Designing a minibinder against a Bacillales polysaccharide deacetylase family protein

The target is a polysaccharide deacetylase family protein from Bacillales, or possibly one domain of it.

Target sequence: MENKFLMPIYYGNEAIPMISFIVNVAWGNEHLINLLDLLKKRNISLTFFLEGRWVEQHPKLALMIKDSNHEIGNHAYSHKDMRSLSAEEIRLEITKTNEIINEVLEVQPKYFTPPYGSFDTRVIEAAAQENMVTILWSLDTFDWKIENPNEIINNIAPNIENGSIILMHPTESSLKALPYLIEKALDKKLKIGSINEILKI

Starting binder sequence: SKEKENAIFAKYAKIFRKKVRELIAKFTDKLRNAGGEAYDKLAAKFNDALVKEKEKAMKQFYKERDELRAKEAQ

Folding the sequences together gives this model.
């Protein structure tokens, strides 16, 4: 059994001058195309963690993410707090989402992130049985609550460092903050990539 | 205010990040040298410690946030 699957990741390899924004998608359809355009113009590929229910409801948007050369991760099925579920419900939230992502996108996710960052050993083991490493984050935009992009910038930019994993969602405030955060990372000589890229070595 | 509350959150997020690094350092050599059931037990212990530290940081954040709100309401 590969031990890497049982340890959640909060930040990447600090020896590599790279960061990642992870994008959790369960809502925010109206901002998604603009986010994808912004990333395309800057030649940036990220990891998008998709809720399985959202993929079922919006397969065309999910395909746009995949076709824009982004890595696809699993964000459970229904955005429930995984610690409140039975072991069987945890397994189904993860496996059903992988089935849907495979059917719609022809992708086998390598990475899982739990709703609310909520996990216990059962959650990590269920993701590991699907050959997925559990990803969390070292920096959180709180863009679902913070509407002023300058607040997001002020909270995030000073703390960006090698291996930072920054949580965001498809929101107006993150969309407005992201160009500055990208520029700040580049000023620090940091590349921006997907989870698969930031975890190399 | 929102700015002060966000600063309190950033403070406890930084404390939590430091605790994560400390826990990784504490468990790395033990996990590297463990196999099979010994690794699984150590990994579970490590994961439990992470959850506890996150919950502790959030509790401290809410306490300080609520004290700020009470002070500003005076």
């Amino acid at each position: 059994m590969e031990n890497k699957f049982l340890m959640p990741i909060y930040y990447g390899n600090e020896a590599i001058p790279m960061i990642s924004f992870i994008v959790n998608v369960a809502w925010g359809n109206e901002h998604l195309i603009n986010l994808l355009d912004l990333l395309k113009k800057r030649n940036i590929s990220l990891t998008f963690f998709l809720e399985g229910r959202w993929v079922e409801q919006h397969p065309k948007l999910a395909l746009m993410i995949k076709d824009s050369n982004h890595e696809i991760g699993n964000h459970a099925y229904s955005h429930k707090d995984m610690r409140s579920l039975s072991a069987e419900e945890i397994r189904l939230e993860i496996t059903k989402t992988n089935e849907i992502i495979n059917e719609v996108l022809e992708v086998q996710p390598k990475y899982f992130t739990p709703p609310y960052g909520s996990f216990d050993t059962r959650v990590i083991e269920a993701a590991a049985q699907e050959n997925m490493v559990t990803i969390l984050w070292s920096l959180d935009t709180f863009d679902w609550k913070i509407e002023n992009p300058n607040e997001i910038i002020n909270n995030i930019a000073p703390n960006i460092e090698n291996g930072s994993i920054i949580l965001m969602h498809p929101t107006e405030s993150s969309l407005k903050a992201l160009p500055y955060l990208i520029e700040k990372a580049l000023d620090k000589k940091l590349k921006i990539g997907s989870i698969n890229e930031i975890l190399k070595i | 205010s929102k700015e002060k509350e966000n600063a309190i959150f950033a403070k406890y997020a930084k404390i939590f990040r430091k605790k994560v690094r400390e826990l990784i350092a504490k468990f790395t050599d033990k996990l590297r040298n463990a196999g099979g059931e010994a690794y699984d037990k150590l990994a579970a212990k490590f994961n439990d410690a992470l959850v506890k530290e996150k919950e502790k940081a959030m509790k401290q954040f809410y306490k300080e946030r609520d004290e700020l709100r009470a002070k500003e309401a005076q």

However plausible they look, the structures and binding effects described here are computed, not measured.

1. The first design makes the binder replacements Y39→F, A44→G and L50→S, all in helix 2. Y39 touches target N3 and L6 and hydrogen-bonds to the N3 backbone, A44 grazes target T121, and L50 rests on target P8 and Y10. Predicted binding is weaker, so the starting design remains the current lead. No reliable binding pose emerges. Serine may give up useful hydrophobic packing, and glycine may loosen the helix.

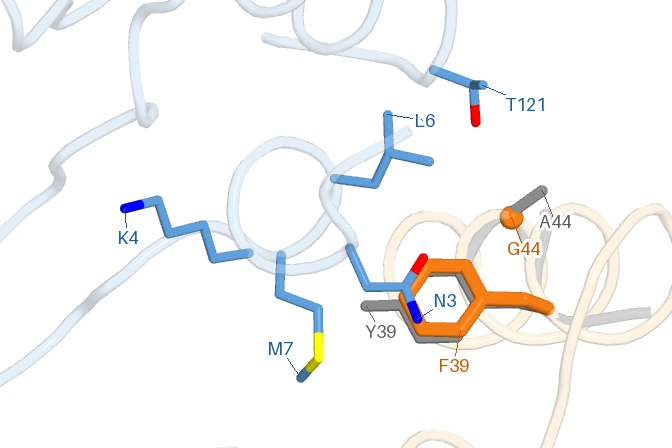
Y39→F and A44→G are overlaid on the earlier pose near target N3, L6 and T121, with old side chains gray, new ones orange and target residues blue. Throughout, dashed lines are the polar contacts of just the one model drawn; some don't hold up in repeat predictions, and the text doesn't count them.

2. R21→V and E55→M change one residue in each binder helix. R21 lies against target Y11 and forms salt bridges with target E14 and E161, while E55 pairs with target R83. Predicted affinity is lower, and the binder's placement becomes uncertain. Neutral side chains cannot form these salt bridges, which may explain the loss.

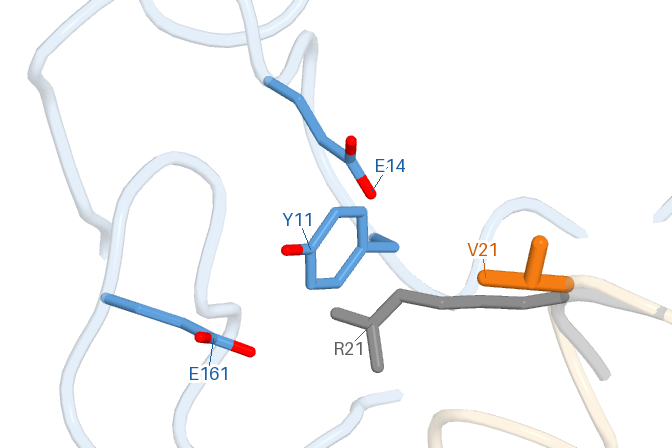
R21→V is shown beside target Y11, E14 and E161.

3. N6→E replaces a helix 1 asparagine that hydrogen-bonds to target E151. The result is weaker predicted binding, without a dependable pose. Glutamate probably turns a hydrogen bond into repulsion between negative charges.

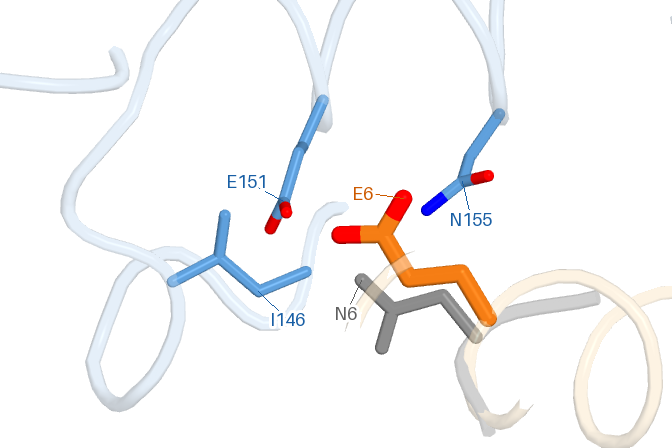
N6→E is overlaid on the earlier pose near target I146, E151 and N155.

4. Y39→L and A43→Y alter neighboring turns of helix 2, where Y39 meets target N3 and L6 and A43 just reaches L6. Predicted affinity is lower than the current lead's. The complex is too uncertain to read, but tyrosine may crowd the space around binder position 43, and leucine may substitute poorly for the ring at 39.

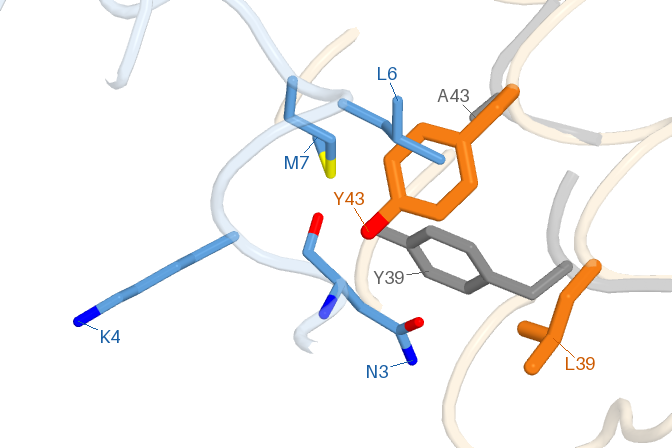
A43→Y and Y39→L are overlaid on the earlier pose near target N3, L6 and M7.

5. This design combines R21→N with Y39→F. The arginine contacts target Y11, E14 and E161, and the tyrosine contacts target N3 and L6. Predicted binding comes out weaker, with no convincing placement. Losing the long, positive side chain is a plausible cause, though its effect cannot be separated from that of the missing hydroxyl.

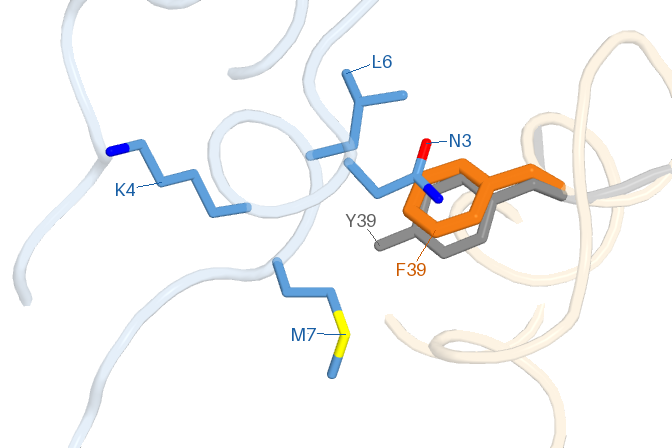
Y39→F is overlaid on the earlier pose near target N3, L6 and M7.

6. N6→Y, V20→M and A44→W come together. N6 hydrogen-bonds to target E151, V20 sits against target Y10, and A44 brushes target T121. The design has lower predicted affinity and no well-defined pose. Every new side chain is larger, so crowding is possible, as is loss of the hydrogen bond.

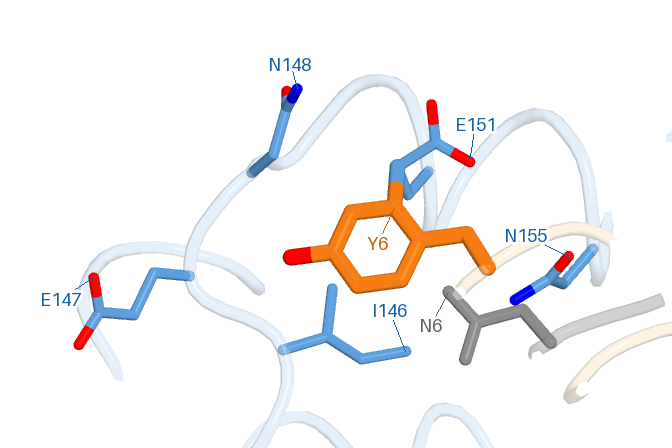
N6→Y is shown with target I146, E151 and N155.

7. A10→I enlarges a helix 1 residue that has no lasting contact with the target. Predicted binding is far stronger, and this design becomes the current lead. I10 nestles against target F142 and N155, and elsewhere binder F46 gains contact with target P8. The isoleucine probably covers a partly hydrophobic surface that alanine is too short to reach.

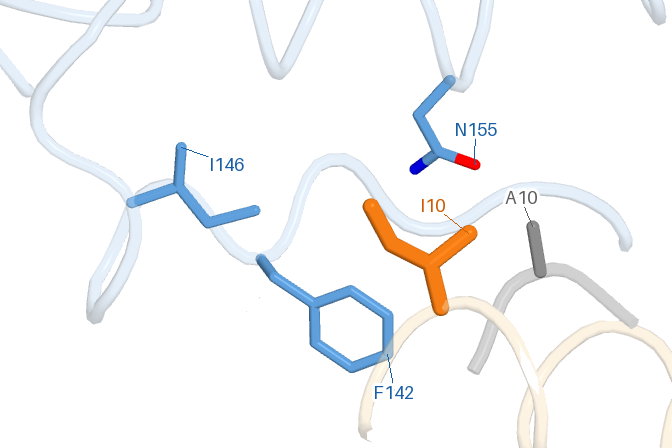
A10→I is shown with target F142, I146 and N155.

8. F9→Y adds a hydroxyl to a helix 1 ring that lies against target F142, W144 and K145. Predicted affinity is far lower, and the binder cannot be placed reliably. A polar group may be costly in this largely aromatic patch.

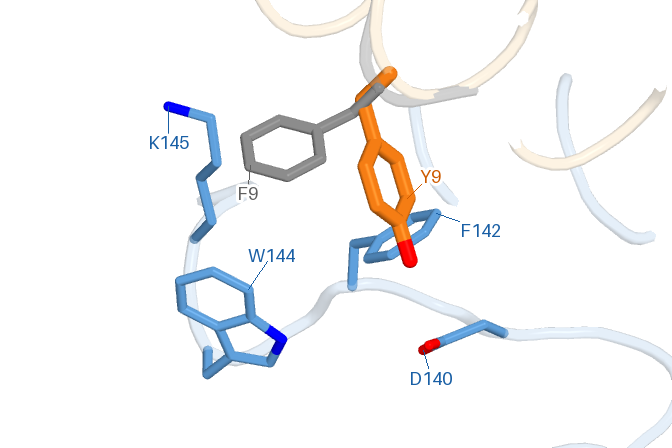
F9→Y is overlaid on the earlier pose near target F142, W144 and K145.

9. A44→R and K54→R put arginines in helix 2. A44 scarcely reaches target T121, and K54 hydrogen-bonds to the backbone of target Y116 and G117. Predicted affinity is higher, and both replacements join the current lead. R44 lies along target T121 and forms a salt bridge with target E125, while R54 keeps the backbone bonds and adds contact with target S118. Binder F16 picks up target Y10, and binder D40 picks up target L6. Binder Y39 trades its backbone bond to target N3 and its contact with L6 for contact with M7. Either arginine could supply the gain through its longer reach.

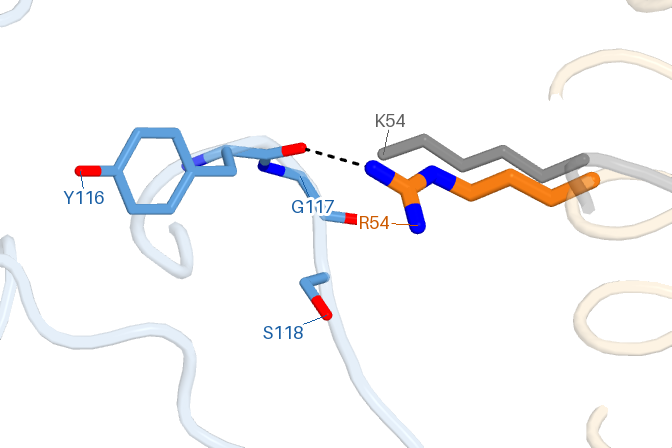
K54→R is shown with target Y116, G117 and S118.

10. The replacements are F9→L, R17→K and Y39→R. F9 touches target F142, W144 and K145, R17 touches target S138, and Y39 touches target N3 and M7. Predicted binding is much weaker. The binder adopts a different pose, with L9 on target E151 and N155 and R39 paired with target E125. K17 meets target L139, bonds to the N159 backbone and pairs with E161. These new contacts apparently fail to make up for the lost aromatic packing.

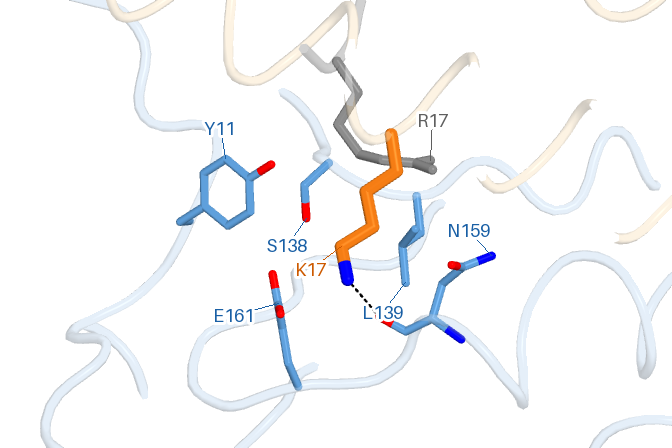
R17→K is shown with target S138, L139, N159 and E161.

11. D40→I, A43→W and F46→V reshape one face of helix 2. D40 contacts target L6, A43 contacts target L6 and M7, and F46 contacts target M7 and P8. Far lower predicted affinity follows, with no trustworthy pose. Tryptophan may be too large for its site, and valine too small to stand in for a ring.

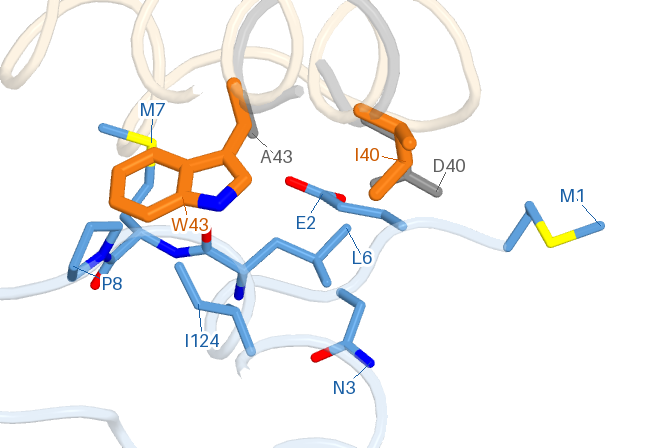
D40→I and A43→W are overlaid on the earlier pose near target L6, M7 and P8.

12. K14→Y replaces a helix 1 lysine that only skims target N159. Predicted binding is far weaker than the current lead's. Y14 finds no stable partner. Binder I10 gains target I146, but binder E5 loses its salt bridge to target K145, and binder N6 loses target I146 and E151. The start of helix 1 seems to be disturbed, although the contacts do not show why.

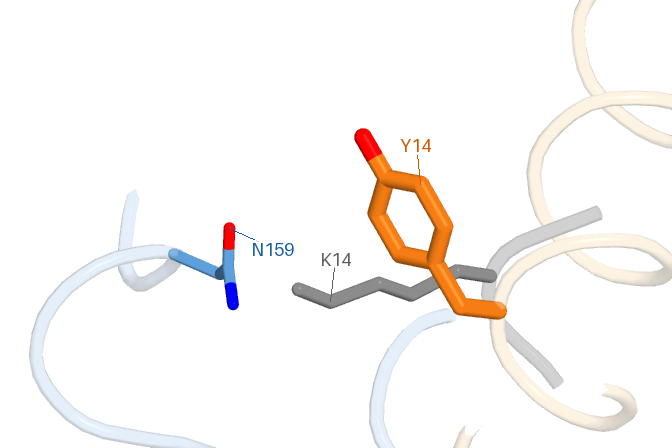
K14→Y is shown beside target N159.

13. R21→K, D40→K and R44→K each introduce lysine. R21 engages target Y11, E14 and E161, D40 touches target L6, and R44 engages target T121 and E125. Predicted affinity is much lower. K21 keeps Y11 and E161 but loses E14, K40 hardly reaches L6, and K44 keeps T121 without the salt bridge. Binder Y39 returns to its starting contacts, and binder N47 leaves target I124. The losses along helix 2 may account for the drop, but no replacement is tested alone.

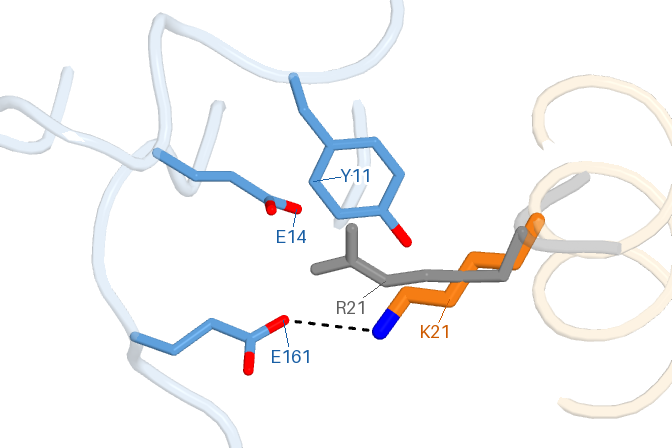
R21→K is shown with target Y11, E14 and E161.

14. This design carries R21→L, A43→V and F46→M. R21 contacts target Y11, E14 and E161, while A43 and F46 together cover target L6, M7 and P8. Predicted binding is far weaker, and the pose shifts. L21 lies on target Y10 and Y11, V43 moves to target T121, and M46 has no persistent contact. Binder E5, N6 and F16 also lose contacts, while binder I10 and N47 gain some. The lost salt bridges and ring may both help hold the helices in place.

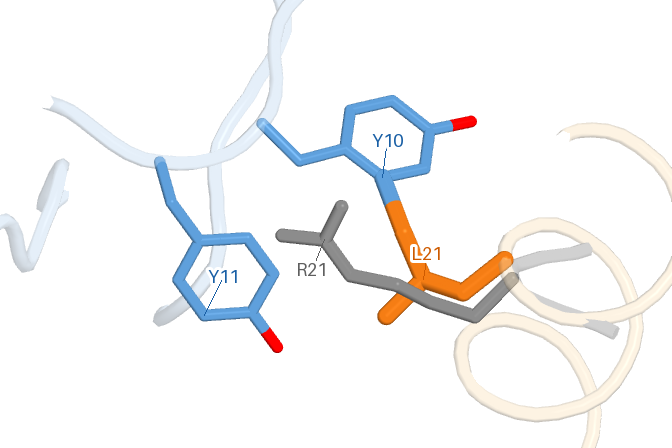
R21→L is shown near target Y10 and Y11, with the old binder overlaid on the new pose.

15. I10→V, F16→K and A43→R change nonpolar positions. I10 rests on target F142 and N155, F16 on target Y10, and A43 on target L6 and M7. The outcome is much lower predicted affinity and an unresolved pose. Charged side chains probably suit these hydrophobic surfaces poorly, and valine may cover less of the target than isoleucine.

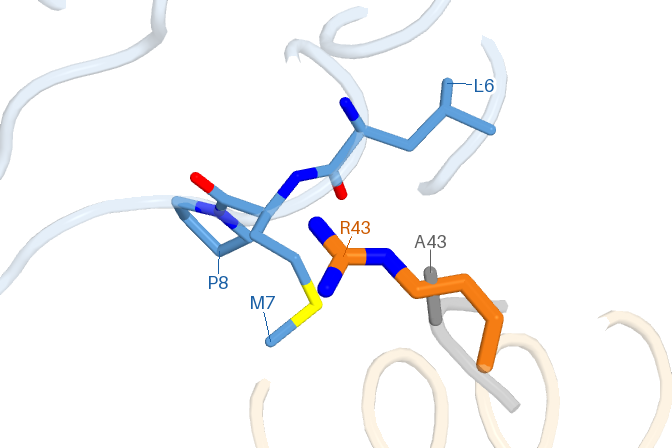
A43→R is overlaid on the earlier pose near target L6, M7 and P8.

16. R17→P replaces a residue in the middle of helix 1 that touches target S138. Predicted binding is far weaker, and no credible complex emerges. Proline lacks the backbone NH needed for helical hydrogen bonding, so it likely distorts the helix.

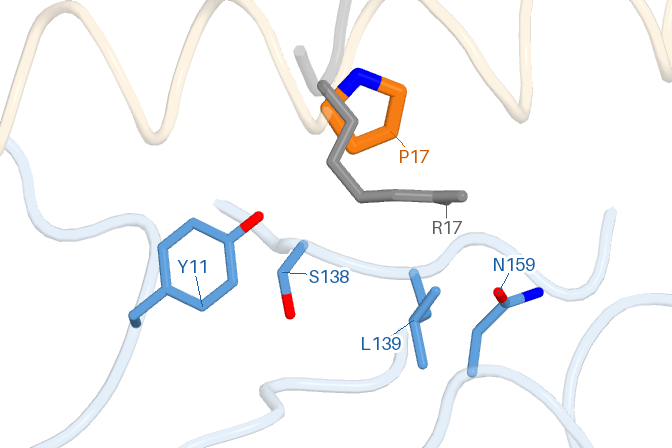
R17→P is overlaid on the earlier pose near target Y11, S138 and L139.

17. R21→K, K41→R and N47→T are combined. R21 engages target Y11, E14 and E161, and K41 has no regular partner on the target. N47 hydrogen-bonds to the backbone of target L6 and touches target P8 and I124. Predicted affinity is higher, and all three replacements enter the current lead. T47 fits against target F119, D120 and T121, K21 retains Y11 and E161, and R41 remains unengaged. The new threonine packing is a plausible cause, though it is not isolated. Lysine is evidently tolerated at position 21 here, which suggests that design 13 suffers from its other replacements.

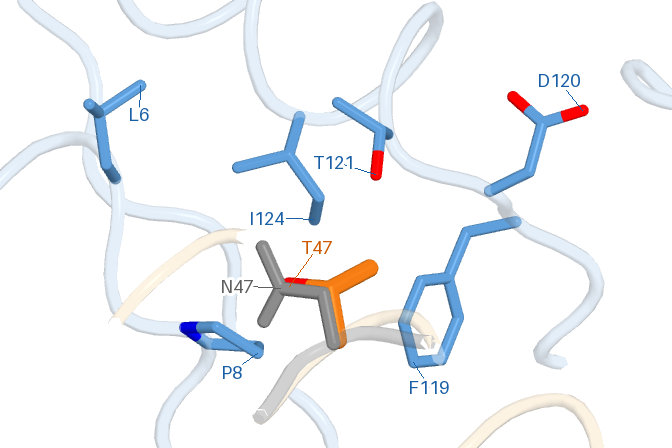
N47→T is shown with target L6, F119, D120 and T121.

18. The replacements are F9→Y, E22→A and Y39→F. F9 lies against target F142, W144 and K145, E22 has no sustained target contact, and Y39 touches target E2, N3 and M7. Predicted binding is weaker. Y9 keeps the same partners, A22 gains none, and F39 loses target E2. Tyrosine can therefore fit at position 9, but design 8 suggests that its hydroxyl carries a cost. The change at 39 may also contribute.

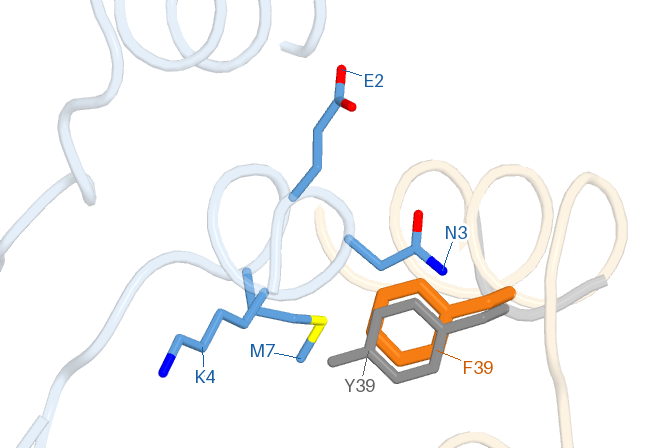
Y39→F is shown with target E2, N3 and M7.

The best design overall is design 17, which carries A10→I, R21→K, K41→R, A44→R, N47→T and K54→R. Its modelled interface is well defined, and its predicted binding is far stronger than that of the starting design.

Final binder sequence: SKEKENAIFIKYAKIFRKKVKELIAKFTDKLRNAGGEAYDRLARKFTDALVKEREKAMKQFYKERDELRAKEAQ

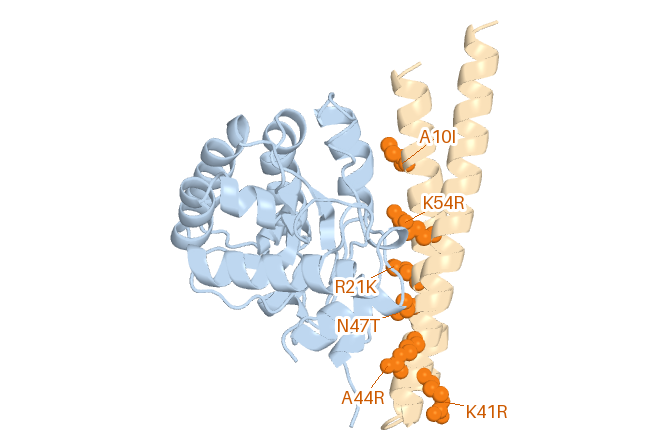
The whole final complex shows the target in pale blue and the binder in pale orange, with side chains that differ from the start as orange spheres.

The predictions favor two helices that lay nonpolar side chains on the target's loops, with complementary charges alongside. On binder helix 1, they favor phenylalanine at 9 against target F142 and W144, and isoleucine at 10 against target F142 and N155, the only gain traced to a single replacement. The best design also keeps a neutral hydrogen-bond donor at 6 for target E151, hydrophobic residues at 16 and 20 for target Y10, and a positive side chain at 21 for target E161.

On binder helix 2, the favored pattern has tyrosine at 39, a small residue at 43 and phenylalanine at 46 around target M7. Threonine at 47 and aliphatic residues at 50 and 51 cover target F119. Arginines at 44 and 54 reach target E125 and the backbone of target Y116 and G117, respectively, and glutamate at 55 pairs with target R83.

Single replacements argue against glutamate at binder position 6, tyrosine at 9 or 14, and proline at 17. Combined replacements argue, less firmly, against bulk at 43, a neutral residue at 21, and giving up the aromatic rings at 9, 16, 39 or 46.